Scientist: How can a small helical binder cover exposed hydrophobic side chains while accommodating the charges beside them? That is the problem on this surface of 2-amino-4-hydroxy-6-hydroxymethyldihydropteridine pyrophosphokinase from Gammaproteobacteria.

The target sequence is: MNHAWLGIGSNVDPERNVRYAIDALRTAFPVIELSPLYRSRAVGFEGADFINLVAGVQTAMTPLELRTWLRNLEDNQGRDRGSPKFSNRVIDVDILLYDDTIMNHPDLVLPRPEILRFAHVLRPLADLSPDLAYPGDGRTIAELREWIALDESGLRPIDPGFLAWD

The starting binder, our first reference, is: PDVFDALDPFDQILFLHVYMNHINEYKAEYGEEALTEENLARLYPEAMEEFLERLEAWRAKRQ

Predicted complex (target, then binder):
């Protein structure tokens, strides 16, 4: 079994779409952990705020098999891949890390570069796995969060109650 | 020799984040028009000194 960290985001009916994606992930990955959830401002365009979180899962899929599986999950939720980059997102589920793998494949780059660029990725990842060593480096995610010091002022923790069922 | 060029590639990336944070703090205090080539050049050694102090402290903790 391998460990994967997944970045999850939505700014279209985000409570419903994040819940739906999390339910699908729970069904597919019985060993799953969730970070705290955050609202964040849309990056690169005018749009509704996002809900962002990170999930940690155990999987027997390879990185590329997992990428394909996640792409199918996104497509099934009605993601329009013809939309401009940095536009409204029904659901994004991206691989951030997969064990200590360093990969530079045309379809998948690991560690995902956005980890070091966006607080809405780095902060929930650090909340979930603060002691995880960044692949190819000796610093932990918590240390990198401190070193990089991305502006977190736009992140607002939110109550995950909408993920609880009746 | 140039201190930046002597850093390994990942530390170069981290330094650039530290430098950008110094630039953003300066911009927040003095406005975007204060981001002249001369002022950015003065911020660089301050950022490098901070970075090297943090790097040295971090390496010492790993002993």
């Amino acid at each position: 079994m391998n460990h994967a960290w997944l970045g999850i985001g939505s700014n279209v009916d985000p409570e419903r779409n994040v819940r739906y994606a999390i339910d699908a992930l729970r069904t597919a990955f019985p060993v799953i952990e969730l970070s705290p959830l955050y609202r964040s401002r849309a990056v690169g365009f005018e749009g509704a705020d996002f809900i962002n979180l990170v999930a940690g899962v155990q999987t027997a899929m390879t990185p590329l098999e997992l990428r394909t599986w996640l792409r199918n999950l996104e497509d099934n939720q009605g993601r329009d891949r013809g939309s401009p980059k940095f536009s409204n997102r029904v659901i994004d589920v991206d691989i951030l890390l997969y064990d200590d793998t360093i990969m530079n494949h045309p379809d998948l780059v690991l560690p995902r570069p956005e980890i070091l660029r966006f607080a809405h990725v780095l902060r929930p990842l650090a909340d979930l796995s603060p002691d995880l060593a960044y692949p190819g480096d000796g610093r932990t995610i918590a240390e990198l969060r401190e070193w990089i010091a991305l502006d977190e002022s736009g992140l607002r923790p939110i109550d995950p109650g909408f993920l609880a069922w009746d | 020799p140039d201190v930046f060029d002597a850093l390994d590639p990942f530390d170069q990336i981290l330094f650039l984040h530290v430098y950008m944070n110094h630039i953003n703090e300066y911009k927040a205090e003095y406005g975007e028009e204060a981001l002249t080539e001369e002022n950015l050049a003065r911020l660089y050694p301050e950022a490098m000194e901070e970075f090297l102090e943090r790097l040295e402290a971090w390496r010492a903790k790993r002993q």

Colleague: The binder has 63 residues, so any residue numbered above that is the target's. All structures and effects on binding here are computed, not measured.

Scientist: In the binder's first helix, Leu14 packs against Arg139, Leu144, Trp147 and Ile148. In the second, Arg54 and Leu55 touch Trp147, and Arg54 hydrogen-bonds to the Glu146 backbone. What would you expect from Leu14Met/Arg54Pro/Leu55Trp?

Colleague: Probably much weaker binding, with no reliable placement on the target. Proline may disrupt the second helix, though the other changes could contribute.

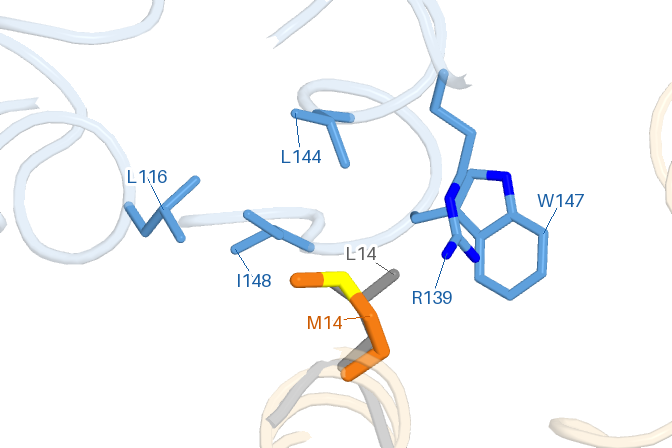
Leu14Met overlaid on the reference pose near Leu144, Trp147 and Ile148, with the old side chain gray, the new orange and target residues blue. These views use one predicted model apiece and draw its polar contacts as dashes; the discussion ignores those that don't recur across predictions.

Scientist: Phe10 contacts Leu116, Tyr134, Asp137, Arg139 and Leu144. His17 touches Ile148, and Arg62 grazes Gly138. What is the net effect of Phe10Thr/His17Asn/Arg62Tyr?

Colleague: A large predicted loss, and the pose is uncertain. Threonine may be too short to fill the space phenylalanine leaves.

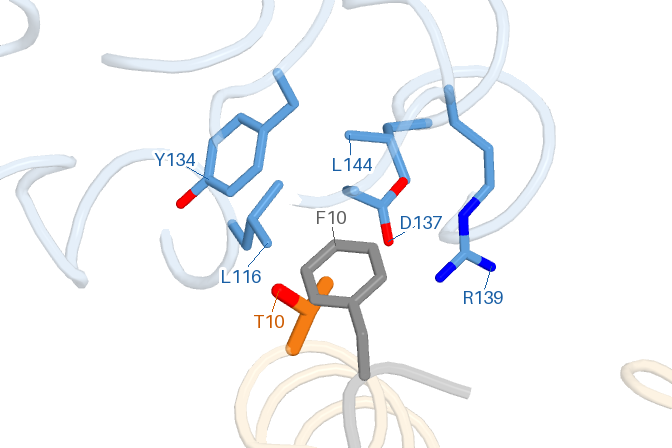
Phe10Thr beside Leu116, Tyr134 and Leu144.

Scientist: Asn21 hydrogen-bonds to the Ile148 backbone. Would changing it along with those two leucines, in Leu14Trp/Asn21Glu/Leu55Asn, compromise the hold?

Colleague: Likely, and severely; no convincing pose emerges. Tryptophan may crowd position 14, glutamate normally cannot donate a hydrogen bond, and asparagine offers Trp147 little nonpolar surface.

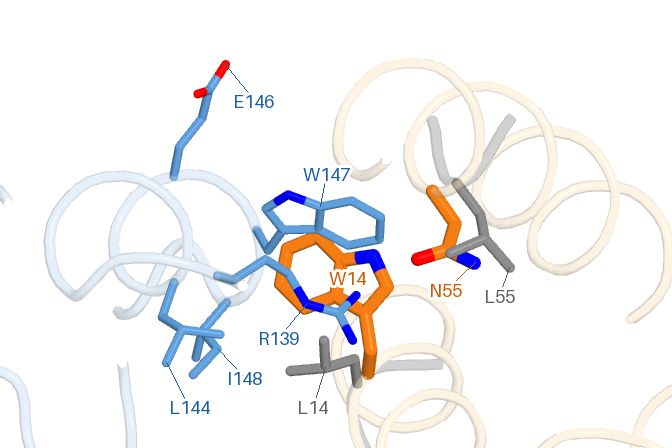
Leu14Trp/Leu55Asn overlaid on the reference pose near Leu144, Trp147 and Ile148.

Scientist: Pro45Asp/Arg54Lys alters a second-helix proline with no steady target contact and the arginine touching Glu146 and Trp147. Up, down or flat?

Colleague: Up, by prediction, making this candidate the reference. Lys54 loses the backbone bond but stays against Trp147. His17 gains Leu116, while Asn21 reaches the Ala149 backbone and Leu150. Asp45 makes no steady contact, though removing proline might help the helix.

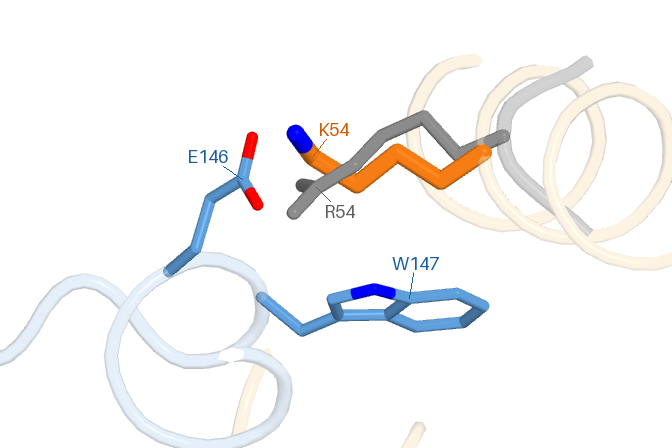
Arg54Lys beside Glu146 and Trp147.

Scientist: Next to Phe10 and its cluster of contacts, Asp11 salt-bridges Arg139 but lies near the negative Asp137. Met20 and Arg59 have no steady partners. Where does Phe10Met/Asp11Asn/Met20Arg/Arg59Gln land?

Colleague: Above the reference in predicted binding, so it takes over. Met10 keeps phenylalanine's partners except Arg139, Asn11 hydrogen-bonds to Arg139, and Arg20 bonds to the Ile148 backbone. Gln59 stays clear, and the contacts just gained by His17 and Asn21 disappear. Relieved charge repulsion and the extra backbone bond may explain the gain.

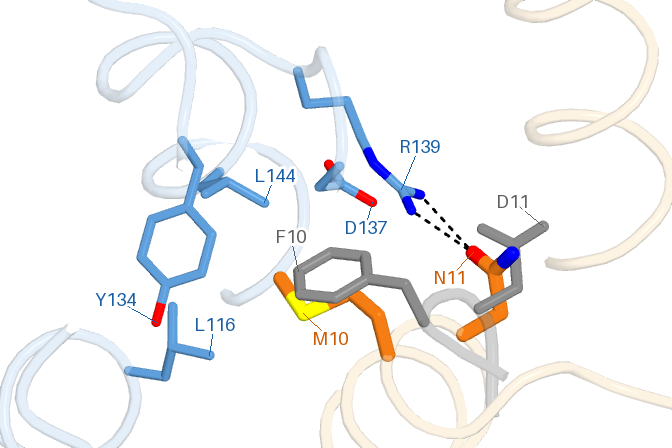
Phe10Met/Asp11Asn near Tyr134, Asp137 and Arg139.

Scientist: Lys54 now salt-bridges Glu146, Trp58 packs against Gly138, Arg139 and Trp147, Asn21 still bonds to Ile148, and Arg62 skims the Asp137 loop. What should Asn21Gln/Lys54Arg/Trp58Val/Arg62Tyr do?

Colleague: Probably weaken binding greatly, leaving no trustworthy pose. One suspect is valine, which cannot span the surface tryptophan covers.

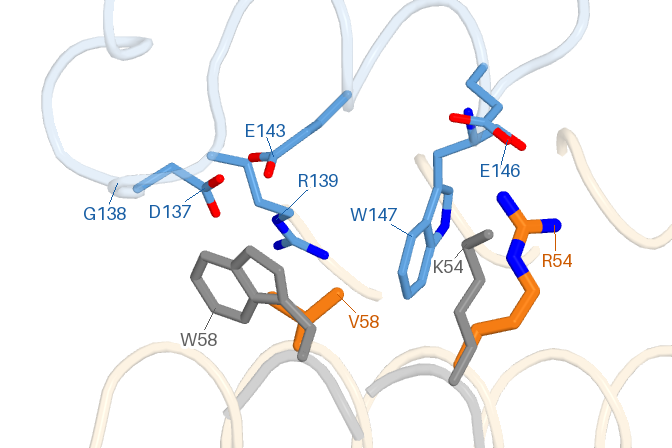
Trp58Val/Lys54Arg near Arg139, Glu146 and Trp147.

Scientist: Met10Phe/Arg20Leu/Arg62Lys restores the ring beside Tyr134, replaces a donor to Ile148 and shortens the residue skimming the loop. The net effect?

Colleague: A predicted loss, milder than the others so far. Phe10 regains Arg139, but neither Leu20 nor Lys62 keeps a steady contact. Losing Arg20's hydrogen bond is a plausible cost.

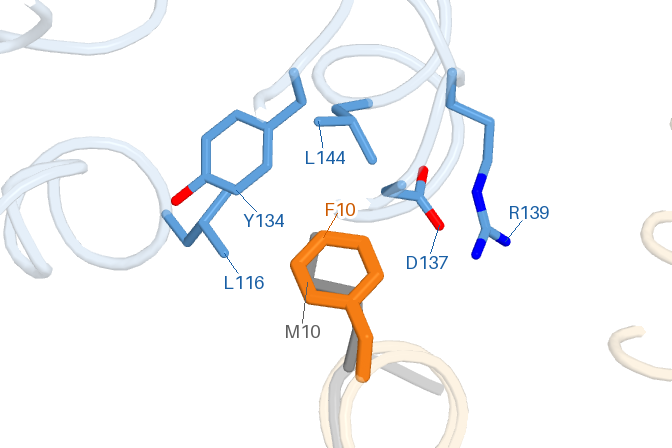
Met10Phe among Leu116, Tyr134, Arg139 and Leu144.

Scientist: Leu14 currently touches Arg139, Leu144 and Ile148, with Arg62 still at the loop's edge. Would Leu14Phe/Arg62His compromise the hold?

Colleague: Yes, badly, in the prediction. Phe14 adds Trp147 and His62 brushes Glu143, but Met10 loses Leu144. The larger ring may displace its neighbour, so an added contact need not mean a better fit.

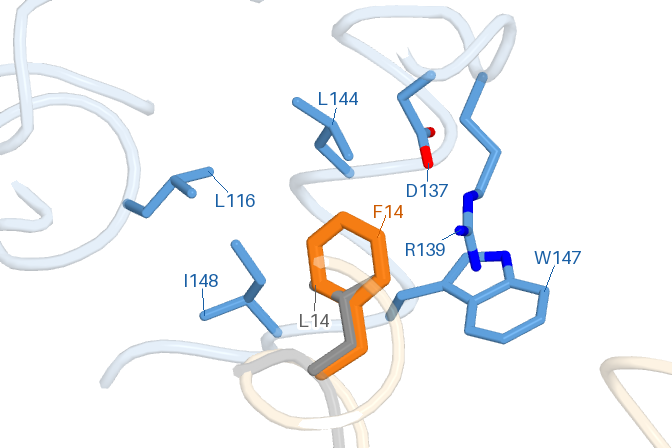
Leu14Phe near Arg139, Leu144, Trp147 and Ile148.

Scientist: In the first helix, Val18 only grazes Trp147, while Phe15 and Glu25 have no steady target contact. Up, down or flat for Phe15Ala/Val18Ala/Glu25Ala?

Colleague: Up, as computed, and this becomes the reference. None of the alanines holds a target contact, so contacts do not explain it. Alanine's preference for helices might.

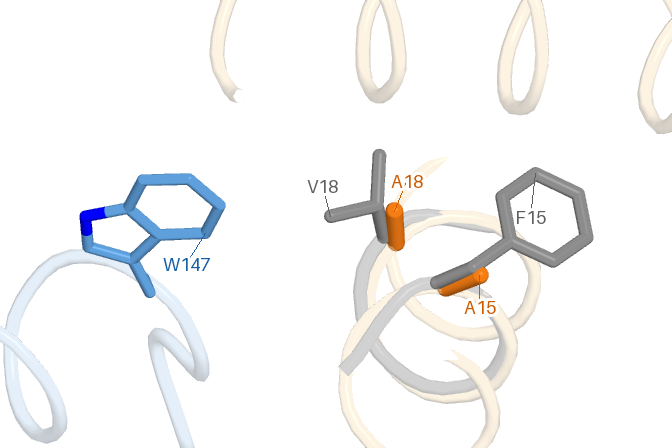
Val18Ala/Phe15Ala with the target's Trp147.

Scientist: Met10Pro/Asn21Ala/Glu50Arg/Trp58Phe changes the residues against Tyr134, Ile148 and Trp147 at positions 10, 21 and 58, plus the noncontacting Glu50. Where does it land?

Colleague: Far below in the prediction, without a dependable pose. Proline could distort the first helix, alanine lacks asparagine's amide, and phenylalanine covers less than tryptophan.

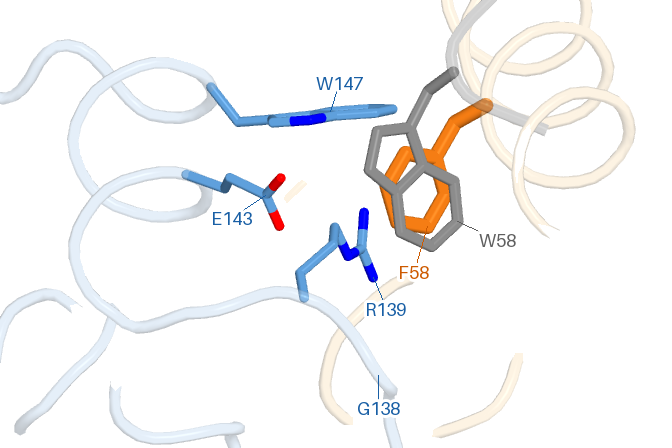
Trp58Phe near Gly138, Arg139 and Trp147.

Scientist: His17 now bonds to the Leu116 backbone and packs against Ile148, while Trp58 bridges the loop and Trp147. What do you expect of His17Gln/Trp58Phe?

Colleague: Probably much weaker binding. Gln17 touches Ile148 and Leu150 but loses the backbone bond, and Phe58 loses Gly138. Arg62 gains a salt bridge to Glu143, yet three contacts vanish: Leu14 with Arg139, Arg20 with Ile148, and Lys54 with Glu146. The binder may have shifted.

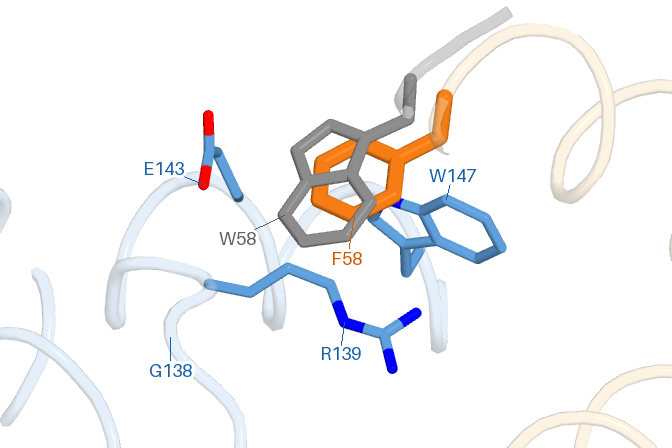
Trp58Phe beside Gly138, Arg139, Glu143 and Trp147.

Scientist: What is the net effect of Asn21Asp/Leu55Ile, at the donor to Ile148 and a leucine against Trp147?

Colleague: A large computed loss. Ile55 retains Trp147, but Asp21 merely brushes Ile148 and Ala149. Leu14 loses Arg139, and the Lys54 salt bridge breaks. Aspartate has asparagine's shape without its donor group, which likely matters, although isoleucine also suits helices less well than leucine.

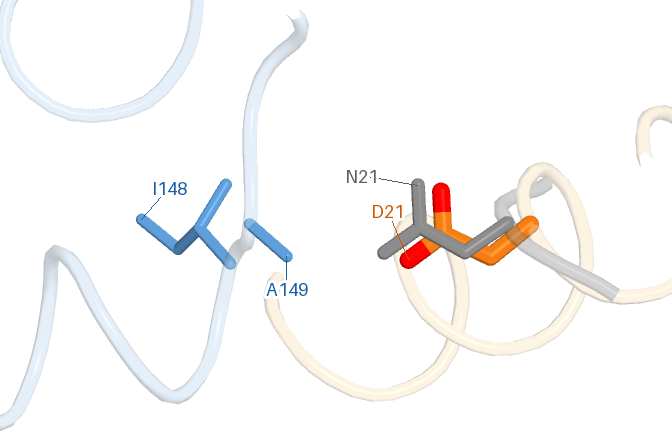
Asn21Asp beside Ile148 and Ala149.

Scientist: Asn11Asp/Ala18Val/Arg20Met/Lys54Arg restores starting residues in place of the noncontacting Ala18 and the polar partners of Arg139, Ile148 and Glu146. Would that compromise the hold?

Colleague: Likely, and heavily. Asp11 recovers its salt bridge but again sits near Asp137, and Val18 grazes Trp147. Met20 loses Ile148, while Arg54 keeps only Trp147. The repulsion and lost polar contacts seem to outweigh the restored bridge.

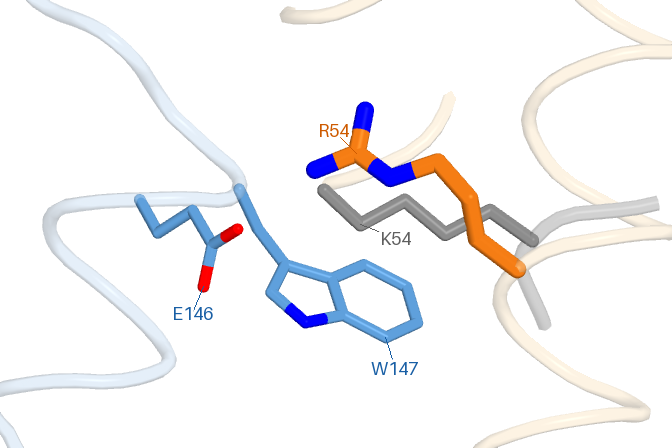
Lys54Arg beside Glu146 and Trp147.

Scientist: Leu14, His17 and Asn21 all meet Ile148, and Arg62 now bonds to the Gly138 backbone. Up, down or flat for Leu14Tyr/His17Glu/Asn21Gln/Arg62Gln?

Colleague: Sharply down, by prediction, with the pose unresolved. Tyrosine may overfill position 14, as suspected for the other aromatics, while all three backbone bonds are put at risk.

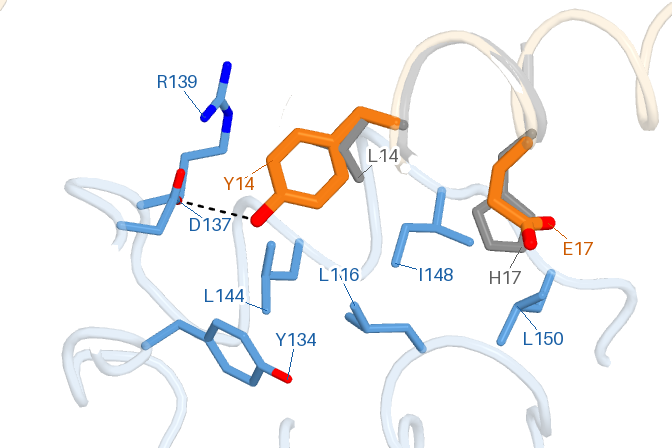
Leu14Tyr/His17Glu near Leu116, Leu144 and Ile148.

Scientist: Met10 reaches Leu116, Tyr134, Asp137 and Leu144, and His17 links Leu116 with Ile148. Where does Met10Val/His17Phe land?

Colleague: Far below in modelled binding. Val10 keeps only Tyr134 and Asp137. Phe17 packs against Ile148 and Leu150 but cannot make histidine's hydrogen bond. The binder's Asp8 approaches Asp137, and the same three contacts vanish as with His17Gln/Trp58Phe. Both reach and hydrogen bonding may matter.

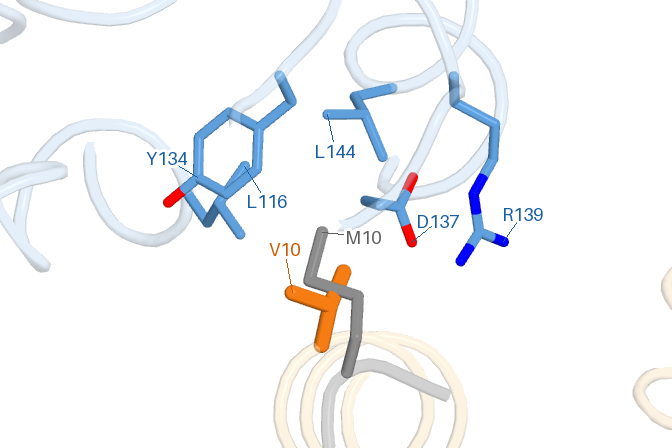
Met10Val among Leu116, Tyr134, Asp137 and Leu144.

Scientist: What would you expect of Lys54Leu/Trp58Thr, where both old residues touch Trp147, lysine pairs with Glu146 and tryptophan covers the loop?

Colleague: Probably far weaker binding, with no credible pose. Removing both the charge and the broad ring may leave the second helix poorly anchored.

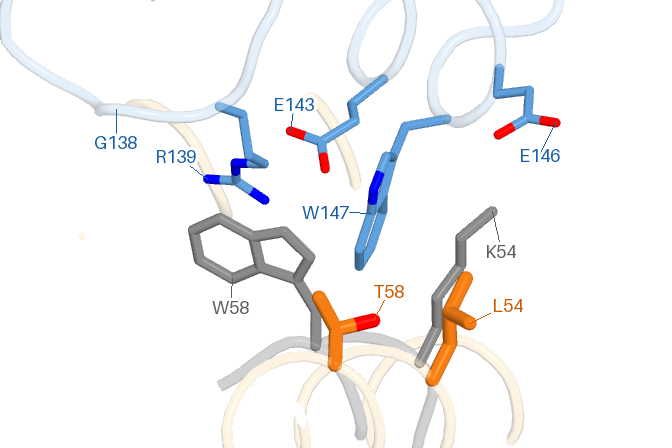
Trp58Thr/Lys54Leu near Arg139, Glu146 and Trp147.

Scientist: Ile13 touches Leu116, while Phe51, Lys54 and Leu55 surround Trp147. What is the net effect of Ile13Phe/Phe51Leu/Lys54Met/Leu55Met?

Colleague: A large predicted loss. Phe13 adds Arg117, His17 gains a bond to the Ile148 backbone, and Leu51 and Met54 retain Trp147. However, the salt bridge goes, Met55 disengages, Met10 and Leu14 lose Leu144, and Leu14 loses Arg139. Gains at the edge apparently cannot offset looser central packing.

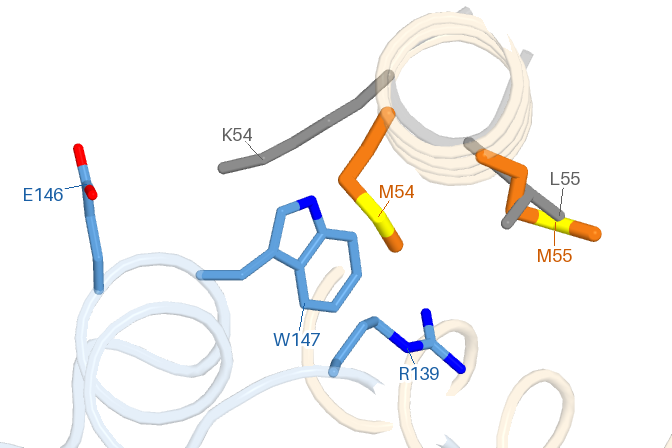
Lys54Met/Leu55Met near Glu146 and Trp147.

Scientist: Which design comes out best, and what does this target want?

Colleague: The one carrying Pro45Asp/Arg54Lys, Phe10Met/Asp11Asn/Met20Arg/Arg59Gln and Phe15Ala/Val18Ala/Glu25Ala. It has a confidently modelled interface and far better predicted binding than the start.

Its sequence is: PDVFDALDPMNQILALHAYRNHINAYKAEYGEEALTEENLARLYDEAMEEFLEKLEAWQAKRQ

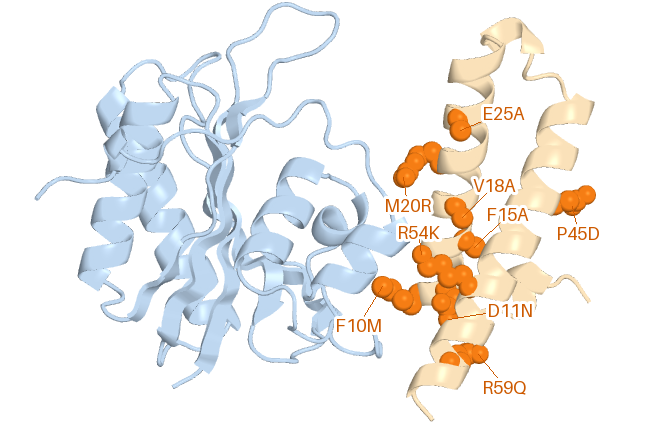
The final complex, with the target pale blue, the binder pale orange and side chains that differ from the start as orange spheres.

Colleague: Every candidate combines changes, so individual preferences remain inferences. The predictions favor a long hydrophobic side chain at 10 and leucine at 14 over Leu144, with Ile13 against Leu116. Phe51, Leu55 and the broad ring of Trp58 pack around Trp147, joined by Lys54, which also pairs with Glu146. Polar side chains suit the exposed backbone: His17 at Leu116, Arg20 and Asn21 at Ile148, and Arg62 at Gly138. Neutral Asn11 engages Arg139 without repelling Asp137, and alanine suffices at 15, 18 and 25.

The predictions argue against aromatics at 14, short side chains at 10, smaller ones at 58, acids at 11, 17 or 21, and proline at the helical contact positions.